The target is a toxin from Micrococcales, possibly one domain of it: MSITWSSAAGKHGIARDEVIFAMSRAHLVVDPFGPRRAGRLRPPALYIGPSRSGTLEILAMHEPPRHIFVFHVMRLRHSTAAAVGYEGEGT

The starting binder is a nanobody, numbered sequentially along its chain: QVQLQESGGGLVQAGGSLRLSCAASGYIPSINNMGWYRQAPGKEREFVAAINKGGLTGYADSVKGRFTISRDNAKNTVYLQMNSLKPEDTAVYYCAARLSAPSTAPYWGQGTQVTVSS

The two are predicted to dock like this:
Amino acid sequence: MSITWSSAAGKHGIARDEVIFAMSRAHLVVDPFGPRRAGRLRPPALYIGPSRSGTLEILAMHEPPRHIFVFHVMRLRHSTAAAVGYEGEGT
Amino acid sequence: QVQLQESGGGLVQAGGSLRLSCAASGYIPSINNMGWYRQAPGKEREFVAAINKGGLTGYADSVKGRFTISRDNAKNTVYLQMNSLKPEDTAVYYCAARLSAPSTAPYWGQGTQVTVSS
């Protein structure tokens, strides 16, 4: 298993170890999440998970067989929670 | 490692109900997240509902209020109660299961057909 990160994944100051913890302990995983994005072979996955910085939303490309590309990380937004009917912590 | 078996699909009139089941077997202790997805002909597979090991749920906006996901952890089985069915709910419904660690692919069932006639 390898994980790579876009530069944008660091935009909100959330450490990579927090992101890995949040993905490993996710409250909810939605895959596929939404439509296929331009230039990509498949839709992204959404993880909603806990961290010391609060509940996170994480978008990643799952690239079989063993690669994950994380390209979006921030504290859970109301709009993201609503899009998947999530009513847990951080809403 | 994990095998998923869906059941409960069929033909139903609009406004009717169906209950789908998905039983997991094989290497079970690591399953954290289970869910339902659906795929209509000519469309991409889309999210329907998910439930984690602790019972927290999520739903696609198109099914909120009509569908209920539930889980029996002792049987490693997830259910989808589908009420007020509409023709646009017609699809193959797939069960998915994920281990607690991040992974590139869930385990998928083979799917069960749901057909809603007007």

All structures and binding effects described here are computed predictions, not laboratory measurements.

## Mutant 1: position 59

Is Y59->N, in the binder's CDR2, worth making? Probably, since a gain in binding is predicted. Both residues form backbone-to-backbone hydrogen bonds with target V84 and G85, so the contacts leave the gain unexplained. This mutant becomes the current lead.

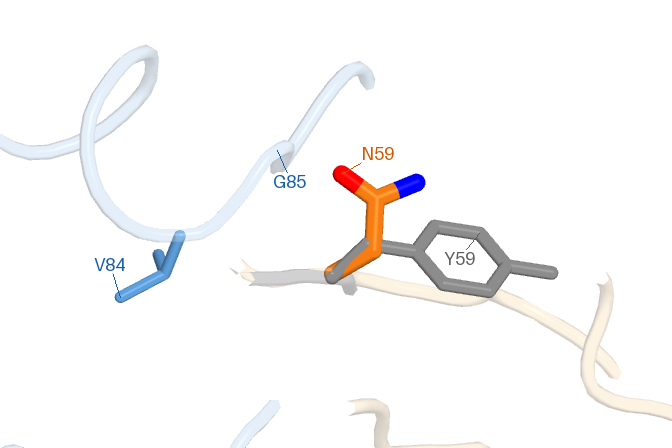
Y59->N beside target V84 and G85, with the old side chain gray, the new one orange and target residues blue. These views use one predicted model apiece and draw its polar contacts as dashes; a bond that most other predictions lack is treated as absent in the text.

## Mutant 2: position 33

What does N33->M in CDR1 do to the strength of the complex? It greatly weakens it in the prediction, and is dropped. Asparagine lightly brushes target A26 through V29, while the mutant has no reliable placement. The longer methionine may not fit.

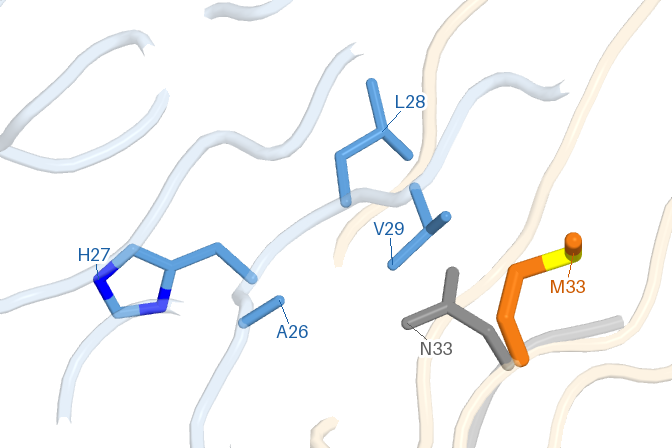
N33->M laid onto the earlier pose, beside target A26 through V29.

## Mutant 3: position 102

Does P102->S in CDR3 help or harm? It harms predicted binding, so proline stays. Proline rests against target M23, S24 and I68, whereas serine only grazes M1, M23 and I68. A new backbone hydrogen bond from binder A101 to target Y47 apparently cannot compensate.

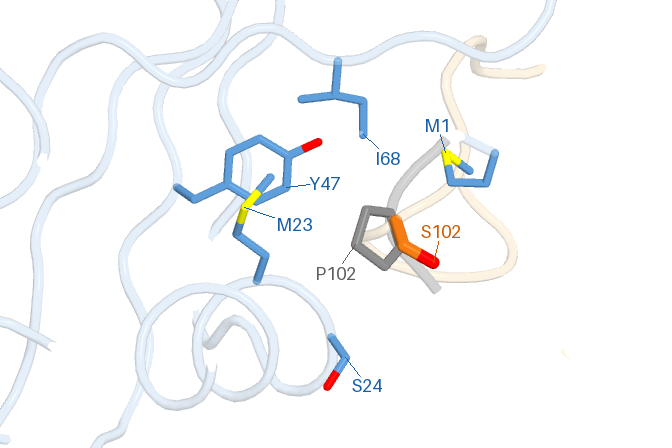
P102->S with target M1, M23, S24, Y47 and I68.

## Mutant 4: position 52

Does N52->H in CDR2 damage binding or spare it? Predicted binding suffers badly, and the current lead stands. Both residues lie against target H27, but the hydrogen bond moves from H27's backbone to A26's. Binder L56 also shifts from target Y86 to H27, suggesting that the ring displaces the loop.

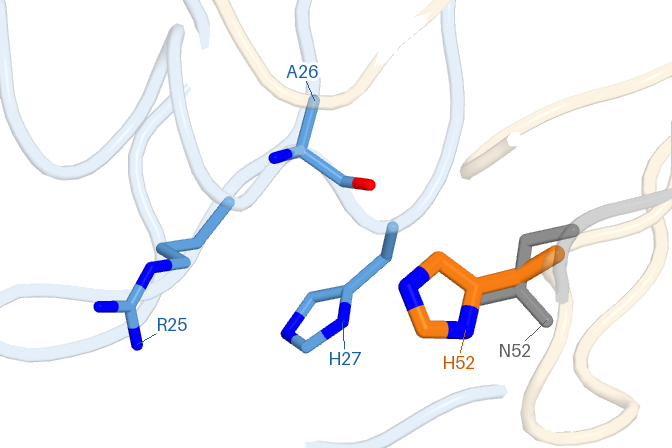
N52->H with target R25, A26 and H27.

## Mutant 5: position 59

What affinity change is expected for N59->S? A decrease, so asparagine remains. Serine keeps the same backbone hydrogen bonds with target V84 and G85, and these contacts do not account for the loss.

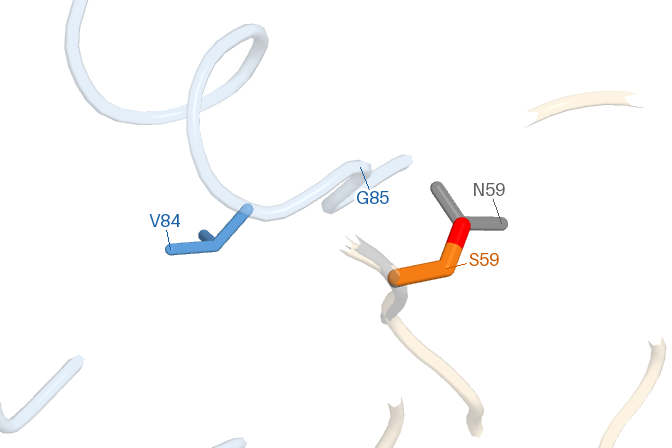
N59->S beside target V84 and G85.

## Mutant 6: position 102

How does P102->A change binding? It leaves predicted binding about as is, and is not adopted. Like serine, alanine loosens contact with target M23, S24 and I68, while binder A101 gains a backbone hydrogen bond to target Y47. Since alanine is tolerated, serine's polarity may matter more than the lost packing.

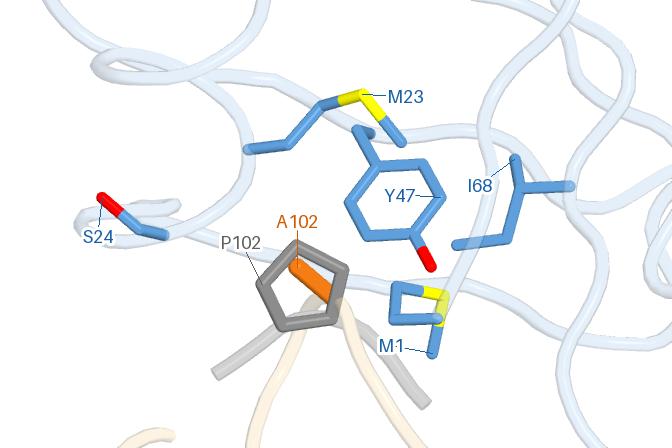
P102->A with target M1, M23, S24, Y47 and I68.

## Mutant 7: position 52

Is N52->F worth making? Probably not; binding is predicted to fall steeply, and asparagine stays. Phenylalanine's side chain cannot reproduce the hydrogen bond to target H27's backbone, and no dependable pose emerges. As with histidine, a ring may be too bulky.

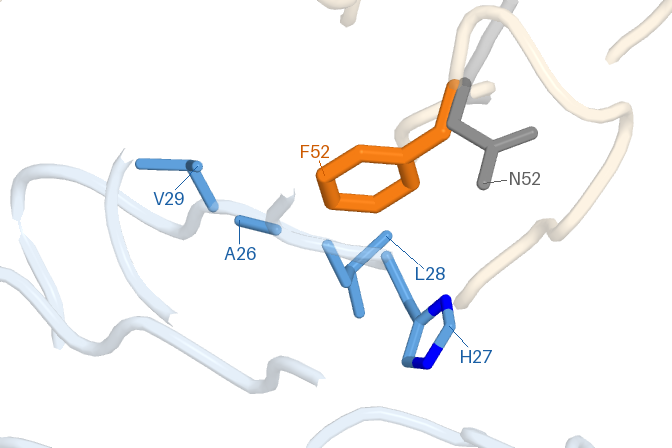
N52->F laid onto the earlier pose, beside target A26 through V29.

## Mutant 8: position 58

What does G58->A in CDR2 do to the complex? It is predicted to weaken it sharply, so glycine remains. Glycine skims target L28, V84 and G85, whereas alanine presses on L28. Binder E44 gains a salt bridge to target R36 and binder L56 reaches target G88, but binder F47 loses its packing with target V84. Even one methyl group may shift the fit.

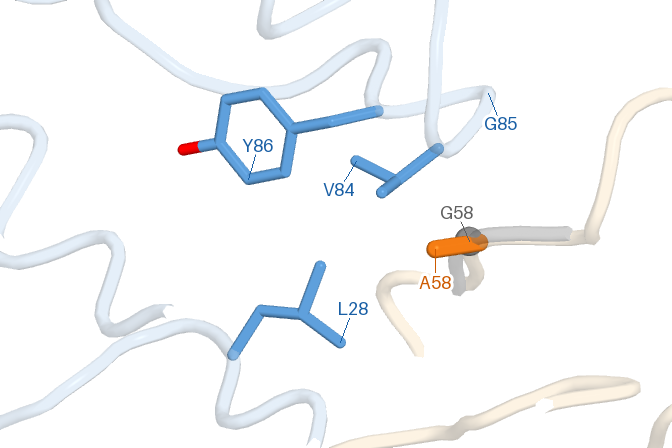
G58->A with target L28, V84, G85 and Y86.

## Mutant 9: position 33

Does N33->R help or harm? It severely harms predicted binding and is discarded. Asparagine's light contact with target A26 through V29 gives way to an uncertain pose. Methionine and arginine differ in charge but are both long, which suggests limited room.

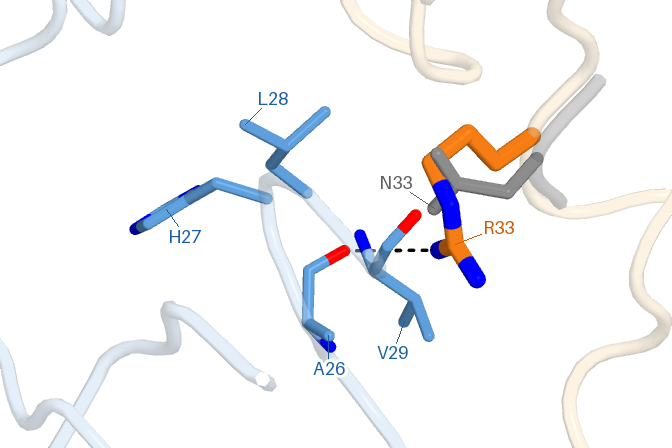
N33->R beside target A26 through V29.

## Mutant 10: position 102

Does P102->E damage binding or spare it? Computed binding suffers, leaving the current lead unchanged. Glutamate gives up proline's packing against target M23, S24 and I68 and merely brushes M1, although binder W108 now meets target P32. A charge probably suits this largely nonpolar patch poorly.

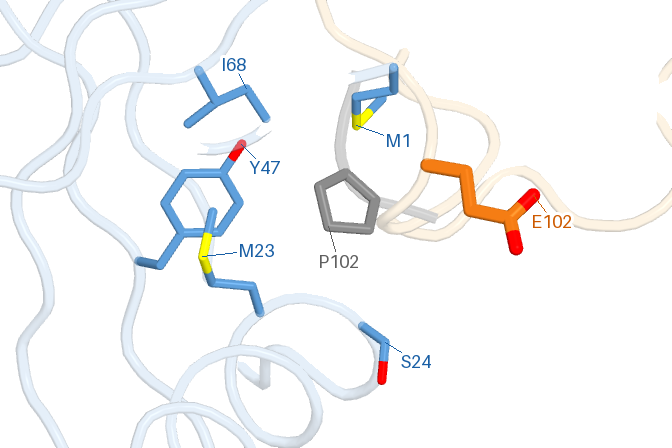
P102->E with target M1, M23, S24, Y47 and I68.

## Mutant 11: position 104

What affinity change is expected for T104->I in CDR3? None to speak of, so threonine stays. Isoleucine loses the hydrogen bond to target P65's backbone, keeps contact with R66, H67 and I68, and adds packing against M1, P64 and P65. The loss and gains may cancel.

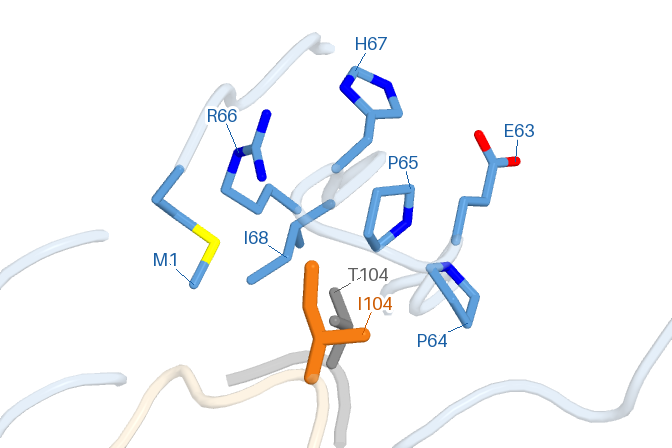
T104->I with target M1 and E63 through I68.

## Mutant 12: position 59

How does N59->E change binding? It erodes predicted binding heavily and is set aside. Asparagine's backbone pairs with target V84 and G85, but the mutant cannot be placed reliably. Glutamate's charge may be responsible, though no contacts confirm this.

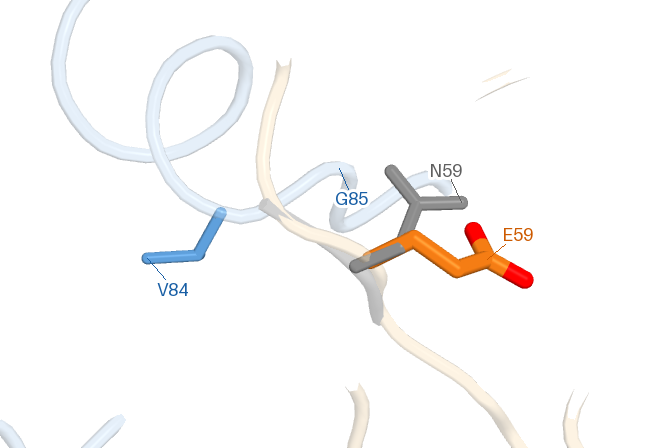
N59->E beside target V84 and G85.

## Mutant 13: position 102

Is P102->K worth making? Probably not; binding is predicted to fall, and proline is retained. Lysine keeps packing against target M23 and S24 but loses I68. Binder A101 gains its backbone bond to target Y47, and binder W108 meets target P32. Alongside serine, glutamate and alanine, this suggests a preference for nonpolar side chains.

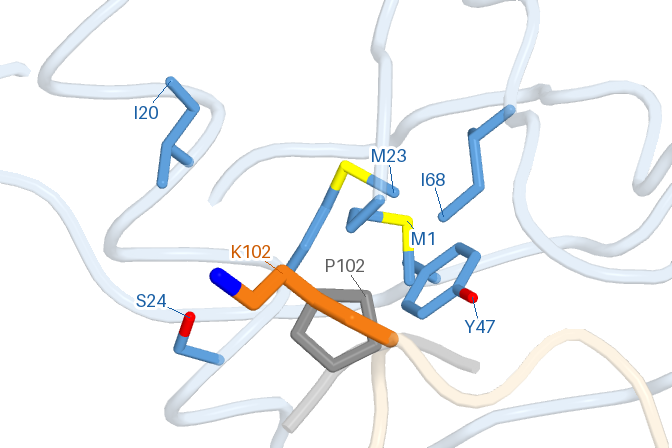
P102->K with target M1, I20, M23, S24, Y47 and I68.

## Mutant 14: position 103

What does S103->I in CDR3 do to the complex? It strengthens it in the prediction, making Y59->N + S103->I the current lead. Serine hardly reaches target Y47, H62 and I68, while isoleucine settles against M23, Y47 and I68. Binder R98 gains a hydrogen bond to target Y47, and binder W108 meets target P32.

In exchange, binder P102 loses its packing with target M23, and binder T104 loses its bond to target P65 and its packing with R66. Covering the hydrophobic patch plausibly outweighs those losses.

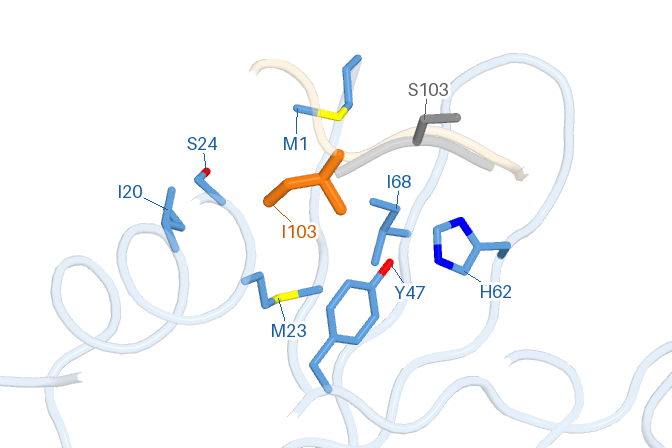
S103->I with target residues including M23, Y47, H62 and I68.

## Mutant 15: position 100

Does S100->F in CDR3 help or harm? It greatly harms predicted binding and is not kept. Serine only grazes target S24, whereas phenylalanine leans on R25. Binder A50, I103 and W108 lose their packing with target L28, Y47 and P32, respectively, so the ring may pry the surfaces apart.

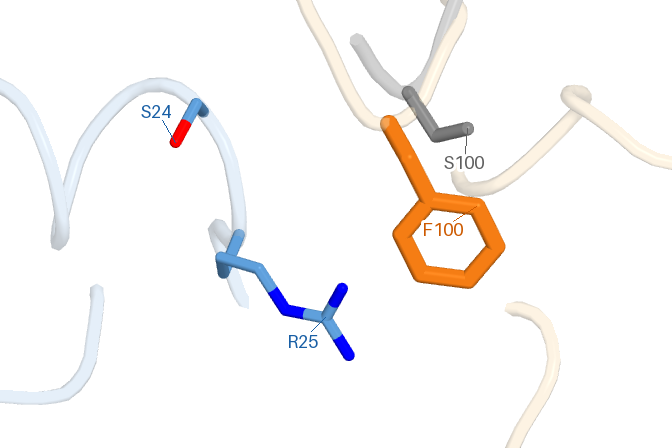
S100->F beside target S24 and R25.

## Mutant 16: position 56

Does L56->P in CDR2 damage binding or spare it? Modelled binding suffers, so leucine stays. Leucine lies against target Y86, while proline meets H27 instead. Binder N52 gains a hydrogen bond to target A26's backbone, but binder N33 and A50 lose packing with target V29 and L28, respectively. Proline's rigidity may reshape the loop.

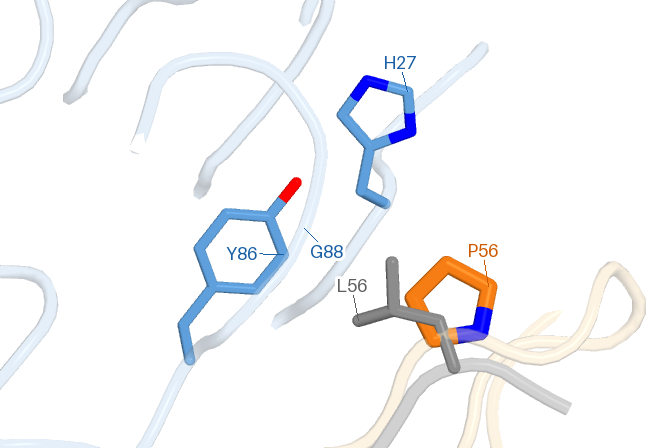
L56->P with target H27, Y86 and G88.

## Mutant 17: position 106

What affinity change is expected for P106->A in CDR3? An increase, and the edit joins the current lead. Proline brushes target D31, while alanine makes no lasting contact. Binder I103 gains packing with target S24, and binder T104 with target M1 and R66, although binder R98 loses its bond to target Y47. The benefit may be indirect, with a freer loop settling more comfortably.

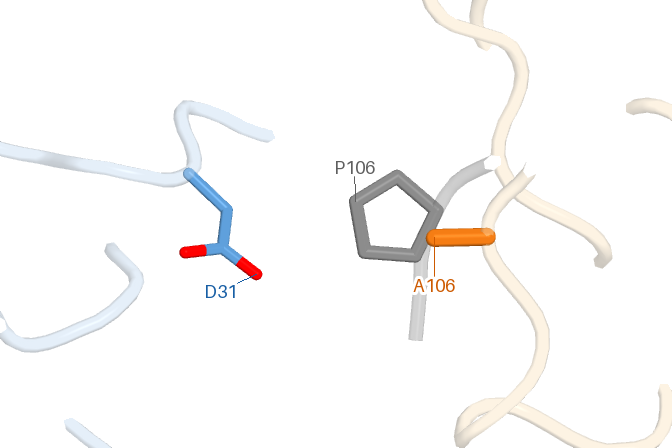
P106->A beside target D31.

## What the target wants

The best design, Y59->N + S103->I + P106->A, is predicted to bind far better than the starting nanobody: QVQLQESGGGLVQAGGSLRLSCAASGYIPSINNMGWYRQAPGKEREFVAAINKGGLTGNADSVKGRFTISRDNAKNTVYLQMNSLKPEDTAVYYCAARLSAPITAAYWGQGTQVTVSS

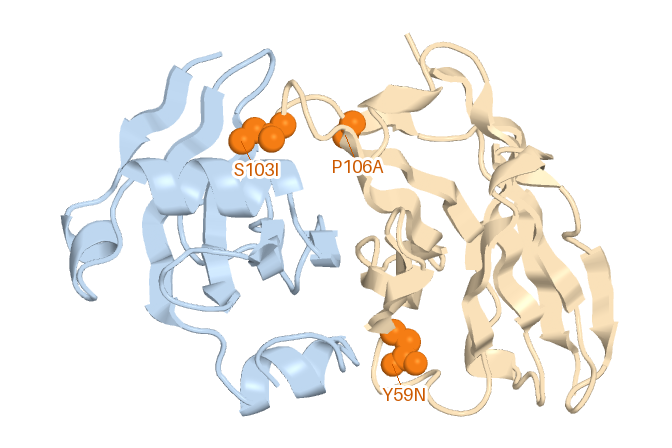
The final complex, with the target pale blue, the binder pale orange and the side chains from Y59->N + S103->I + P106->A as orange spheres.

The predictions favor a binder that hydrogen-bonds to the target's backbone between A26 and D31, as binder N32, N33, Y37 and N52 do in the confidently modelled final complex. Binder R98 adds a salt bridge to target D31. Nonpolar packing surrounds these bonds, pairing binder F47 with target V30 and V84, and likewise A50 with L28, L56 with Y86, and W108 with P32.

At binder position 59, whose backbone pairs with target V84 and G85, asparagine fares best of the residues tried. In CDR3, the predictions favor hydrophobic isoleucine at 103 against target M23 and I68, proline or alanine at 102, and alanine over proline at 106. Position 104 accepts threonine or isoleucine.

They disfavor long side chains at binder position 33, aromatic rings at 52 and 100, polar or charged residues at 102, glutamate or serine at 59, proline at 56, and even an added methyl group at 58.